# Minibinder mutations against a Hahella attachment protein

The target was the protein required for attachment to host cells from Hahella, possibly a single domain of it.

Target sequence: MTTWVLAADTTHARLFSCDTPKGALQELETLTHPINRLMEQKIVSDRNGGMMNGSGNHSYGEADRKKHEEVERFAKRVNERLNEGLNKKQYDKLYILSEPTFLGVLRRQMNSNVRHCVAAEVDKNLTVHPVKDIRGHLPDYL

Starting binder: GPSPREIVRILLRRYRRAERELSQLRRDADRFGAFGTPARERAYERISRRYDRLKDLMFYYADRI

Backbone model:
């Protein structure tokens, strides 16, 4: 019986496994939203015609919408990874600790098979915390 | 003043610095005992807020390039 633990926010998703109910977490990987590459592309992109935003760039709302689209895209990557792991039978139980806004996005996109494995959700951003602090927010028996 | 492109370039450098600082603080905490002190936790929170604000500003100015 293997438990996975996801600690996530809109920029990073840290994935851990635990093979025993009282065991320590082993970090498996970190998914990172590629905002660096996105912004580099915007800096160096050709401004010719297709990039002129005067008419389409009137308000704060457009920047906020584009930011939200990136959050949705990142959440999709995270959900795909969780679904891949489940299909490969790499976990039986899942705990999610996430920044509240990102948790809502993850939940909306999550397929039913992964959702059935979710034992608990903690709506707290612990992504930047040491692994032992993350483990301490979970039940003693996983 | 500076163009939106130049502003995004500046913000991206600051964003990368903040990202490295957060990663180092996390790695140090994991290596040396996995417990945050209140001071380390406050430093994480300050840098995290700056990191999030830099992201917001980058989206704002990138949309104006």
């Amino acid at each position: 019986m293997t438990t996975w633990v996801l600690a996530a926010d809109t920029t990073h998703a840290r994935l851990f496994s635990c093979d025993t109910p009282k065991g320590a977490l082993q970090e498996l990987e970190t998914l990172t939203h590629p905002i660096n590459r996105l912004m580099e592309q915007k800096i160096v992109s050709d401004r010719n015609g297709g990039m002129m935003n005067g008419s389409g760039n009137h308000s704060y709302g457009e920047a906020d919408r584009k930011k939200h689209e990136e959050v949705e895209r990142f959440a999709k990557r995270v959900n795909e990874r969780l679904n891949e792991g489940l299909n490969k039978k790499q976990y039986d139980k899942l705990y999610i600790l996430s920044e509240p806004t990102f948790l809502g996005v993850l939940r909306r996109q999550m397929n039913s098979n992964v959702r059935h494995c979710v034992a608990a959700e903690v709506d707290k951003n612990l992504t930047v915390h040491p692994v032992k602090d993350i483990r301490g927010h979970l039940p003693d028996y996983l | 003043g500076p163009s939106p492109r130049e502003i995004v370039r500046i913000l991206l450098r600051r964003y990368r610095r903040a990202e490295r600082e957060l990663s180092q603080l996390r790695r140090d905490a994991d290596r040396f005992g996995a417990f945050g002190t209140p001071a380390r936790e406050r430093a994480y929170e300050r840098i995290s807020r700056r990191y999030d604000r830099l992201k917001d500003l980058m989206f704002y100015y990138a949309d104006r390039i």

All structures and binding outcomes below were computed rather than measured.

## Both ends of the binding surface

The first candidate carried the binder mutations A34S and F59R. Ala34, in the loop, grazed target Pro130, while Phe59, in helix 2, packed against target Leu38, Met39, Lys66, Lys67 and Glu70. It underperformed the starting design in silico and had no reliable pose. Arginine probably suited this greasy, lysine-flanked site poorly, although A34S may have contributed.

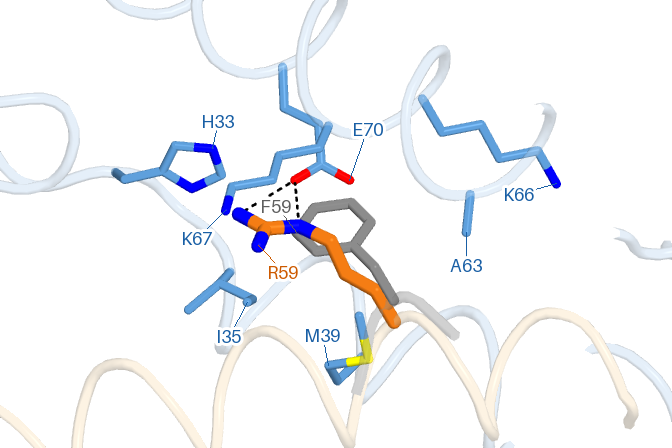
F59R near target Met39, Lys66 and Lys67, with the old side chain gray, the new one orange and target residues blue. These views use one predicted model apiece and draw its polar contacts as dashes; some don't hold up in repeat predictions, and the text doesn't count them.

D30E lengthened a helix 1 aspartate that formed a salt bridge with target Arg14, lay near Glu27, packed on Pro130 and hydrogen-bonded to the Val131 backbone. Predicted binding improved, and this candidate became the template for further mutations. Glu30 kept the Pro130 and Val131 contacts, and binder Leu22 reached target Val128. Relief of repulsion from Glu27 may have outweighed the lost salt bridge.

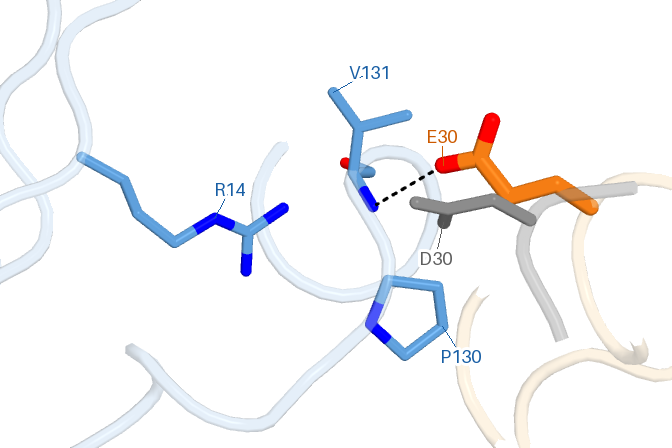
D30E beside target Arg14, Pro130 and Val131.

## Packing along the helices

Y44L and M58A altered helix 2, where Tyr44 lay on target Val128 and His129, and Met58 on target Ile35 and Met39. The pair scored below the template. Both smaller residues kept their partners, but binder Arg5 lost target Ile43 and binder Glu19 lost its hydrogen bond to target Asn36, suggesting that the helices had shifted.

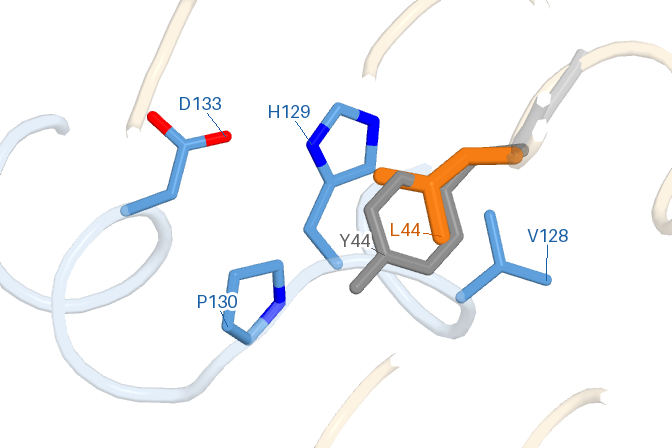
Y44L beside target Val128, His129 and Pro130.

In helix 1, L12A shortened a leucine resting on target Asn36 and Met39, while E19Q neutralized the glutamate bonded to Asn36. A large predicted loss followed, with no dependable pose. Alanine may have left a gap over Met39, but the effects of the mutations could not be separated.

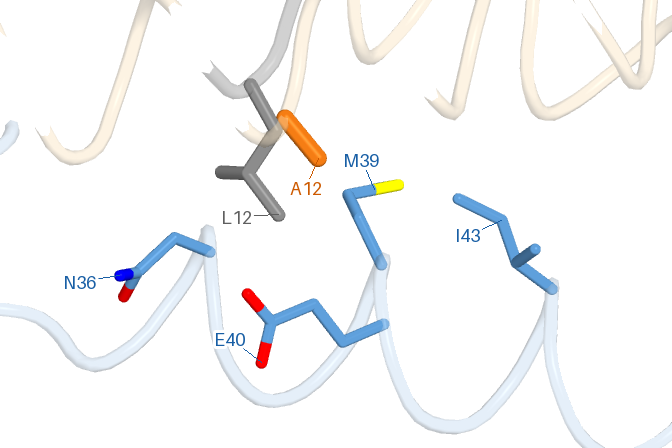
L12A facing target Asn36, Met39 and Ile43.

## Around binder Arg26

R26Y was paired with R64N. Arg26 packed against target Val128, His129, Pro130 and the like-charged Arg14, whereas Arg64 only brushed target Asn57 and His58. Predicted binding was sharply reduced, and the binder could not be placed with confidence. A rigid ring may fit this surface less well than a flexible arginine.

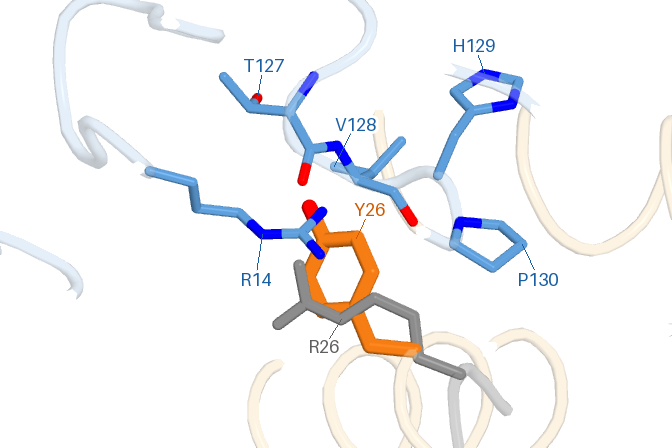
R26Y, overlaid on the template's pose, near target Arg14, Val128 and Pro130.

Another candidate changed the same arginine, through R26F, and added K55E. Lys55 hydrogen-bonded to target Thr10 and Thr11 and leaned on Ile35. This candidate scored far below the template, again without a settled pose. Aromatics at position 26 had thus twice accompanied large predicted losses, though never alone, and Glu55 may also have covered target Ile35 poorly.

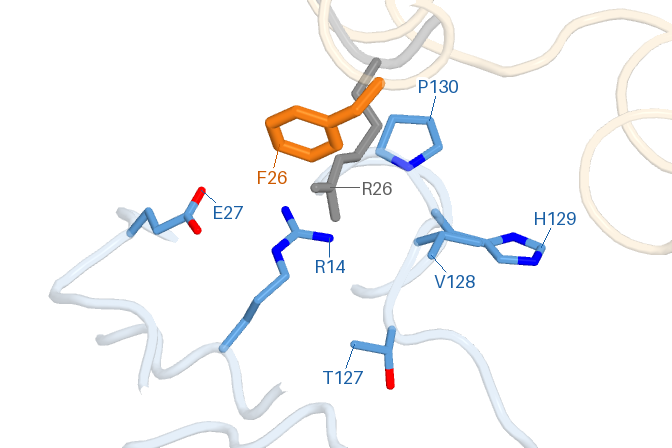
R26F near target Arg14, Val128 and Pro130.

## The loop and the central face

Y15F removed the hydroxyl from a tyrosine packed on target Ile35 and Asn36, and E41D shortened a glutamate that skimmed target His129. The combination outperformed the template in silico and replaced it. Phe15 retained only Ile35, and Asp41 sat near the like-charged target Asp133. These contacts did not explain the gain.

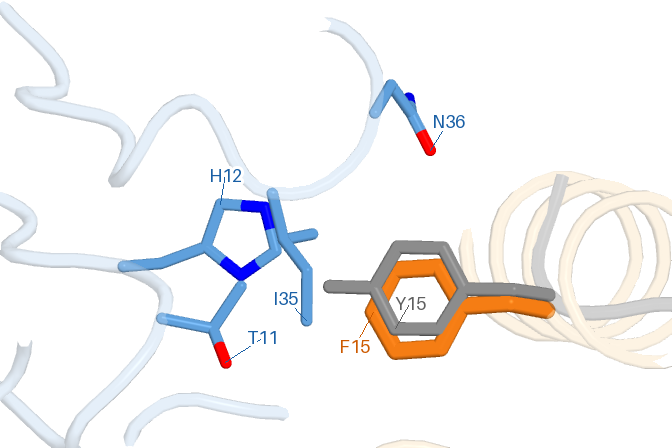
Y15F beside target Ile35 and Asn36.

F35K changed the loop phenylalanine that rested on target Pro130 and Lys132. It was predicted to impair binding. The new lysine made no lasting contact, and its positive charge may have been unwelcome beside target Lys132.

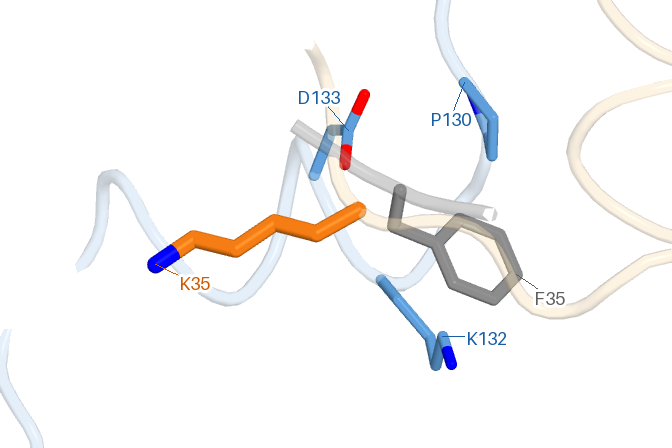
F35K near target Pro130, Lys132 and Asp133.

F59L put an aliphatic residue in place of the ring lying among target Leu38, Met39, Lys66, Lys67 and Glu70. Predicted binding fell steeply, and no reliable pose emerged. Since leucine is also hydrophobic, this site probably required the size and flat shape of the ring, consistent with the F59R candidate.

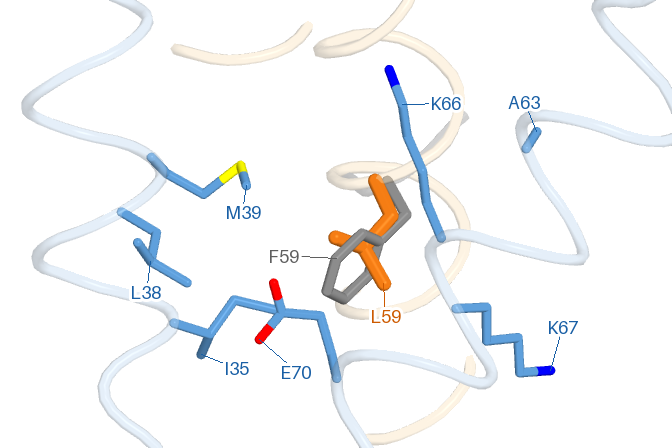
F59L among target Leu38, Met39, Lys66, Lys67 and Glu70.

F15Y restored tyrosine over target Ile35, while K55F replaced the lysine that touched Ile35 and bonded to target Thr10 and Thr11. The result was a predicted gain, and both mutations entered the template. Tyr15 still touched only Ile35, but Phe55 packed against target Thr11, His33, Ile35, Lys67 and Val71, and binder Phe59 also reached Ile35. This broader nonpolar packing likely outweighed the lost hydrogen bonds, although K55F was not tested alone.

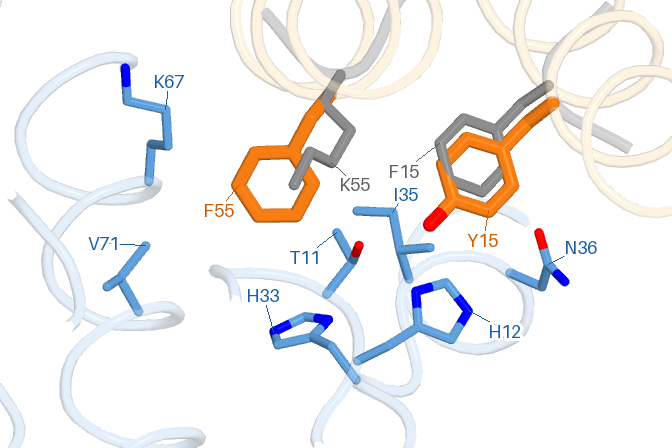
K55F and F15Y around target Thr11, His33, Ile35 and Val71.

## Edges of the interface

A29I enlarged an alanine that had no stable target contact, and F35K again replaced the ring on target Pro130 and Lys132. Predicted binding was reduced. Ile29 reached Pro130, but Lys35 found no steady partner, and the backbone of binder Gly36 lost its hydrogen bond to target Asp133. The added packing apparently could not offset the lysine.

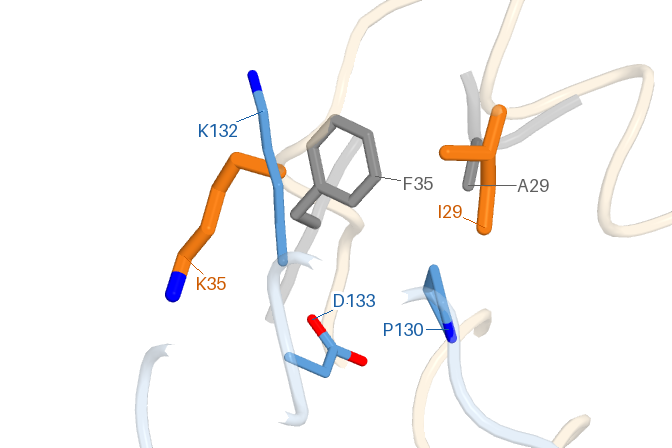
F35K and A29I near target Pro130, Lys132 and Asp133.

Y15F was next combined with R16E, changing the tyrosine on target Ile35 and the arginine salt-bridged to target Glu40. Predicted binding was essentially unchanged, and the template was retained. Phe15 added target Thr11, Glu16 only grazed target Asn36, and binder Glu19 bonded to target His12. The salt bridge seemed dispensable, or was offset by the new contacts.

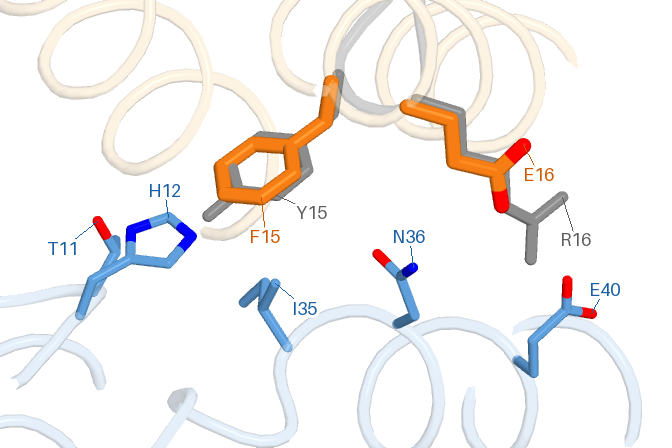
Y15F and R16E near target Ile35, Asn36 and Glu40.

F35E and Y44L replaced the rings on target Pro130 and Lys132 and on target Val128, His129 and Pro130, respectively. The candidate scored about level with the template and was not adopted. Glu35 made no steady contact, Leu44 kept Val128 and His129, and the Gly36 hydrogen bond disappeared. In possible compensation, binder Ala29 reached target Pro130 and binder Arg40 formed a salt bridge with target Asp133. Lost ring packing alone therefore seemed insufficient to explain the F35K results.

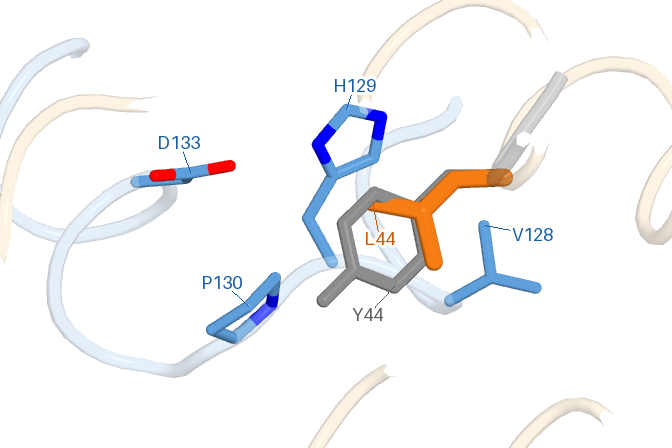
Y44L near target Val128, His129, Pro130 and Asp133.

R16E, at the partner of target Glu40, was also tried with F35Y, at the ring on target Pro130 and Lys132. This made no appreciable difference in silico, so the template stayed. Tyr35 preserved the packing, suggesting room for a hydroxyl. As before, Glu16 barely reached target Asn36 and binder Glu19 bonded to target His12.

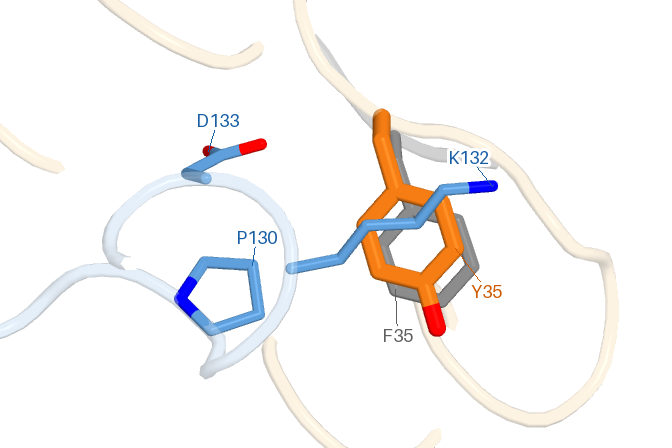
F35Y beside target Pro130 and Lys132.

## The middle of helix 2

M58A, on its own, truncated the methionine packed against target Ile35 and Met39. It was predicted to impair binding severely. Ala58 only grazed Met39, binder Val8 lost that residue, and binder Arg26 lost its contacts with target Thr127 and Val128. Methionine probably filled a central space that steadied both helices, so M58A may also explain the earlier loss with Y44L.

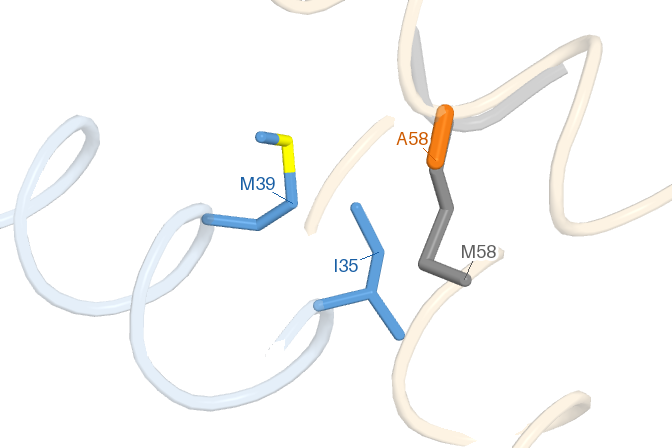
M58A facing target Ile35 and Met39.

Y51M and F55E replaced the tyrosine on target His12 and Val128 and the phenylalanine on target Thr11, His33, Ile35, Lys67 and Val71. This candidate underperformed the template by a wide margin in silico. Met51 had no stable contact, and Glu55 merely brushed target Thr10, Thr11, Ile35 and Lys67. Lost aromatic packing was the likely cause, though neither mutation was isolated.

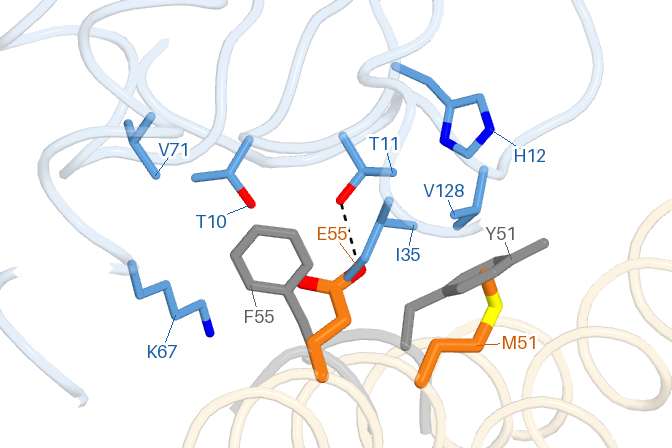
F55E and Y51M near target His12, Ile35, Val71 and Val128.

## What the predictions favor

The best design carried D30E, E41D and K55F, with position 15 returned to tyrosine. It far outperformed the starting design in silico, and its interface was modelled with confidence.

Final binder: GPSPREIVRILLRRYRRAERELSQLRRDAERFGAFGTPARDRAYERISRRYDRLFDLMFYYADRI

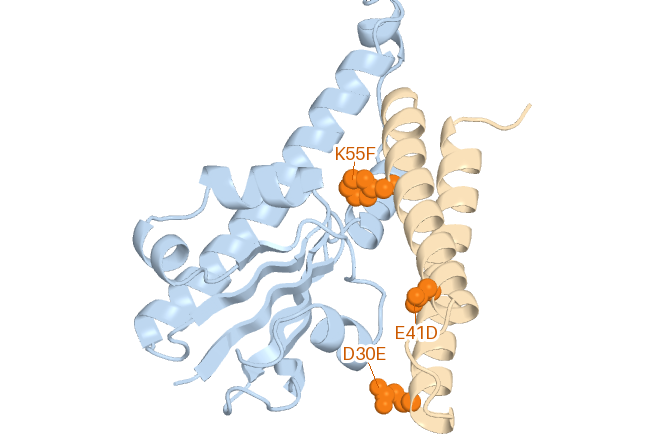
The final complex, with the target pale blue, the binder pale orange and side chains that differ from the start as orange spheres.

The predictions favored bulky nonpolar coverage around target Ile35 and Met39. Binder Phe59 and Met58 had the clearest support, since shrinking either alone caused a large predicted loss. Paired mutations also supported Phe55, extending toward target His33 and Val71, and less directly Leu12 and Tyr51.

Near target residues 127–133, the predictions favored glutamate over aspartate at binder position 30 and, tentatively, a flexible arginine at 26. Asp41 was carried forward without a clear structural reason. Binder positions 15 and 35 accepted either phenylalanine or tyrosine, while glutamate at 16 or 35 and leucine at 44 were tolerated in particular combinations.

The predictions argued against leucine at binder position 59, alanine at 58 and lysine at 35. On the weaker evidence of paired mutations, they also disfavored arginine at 59, glutamate at 55 and aromatic rings at 26.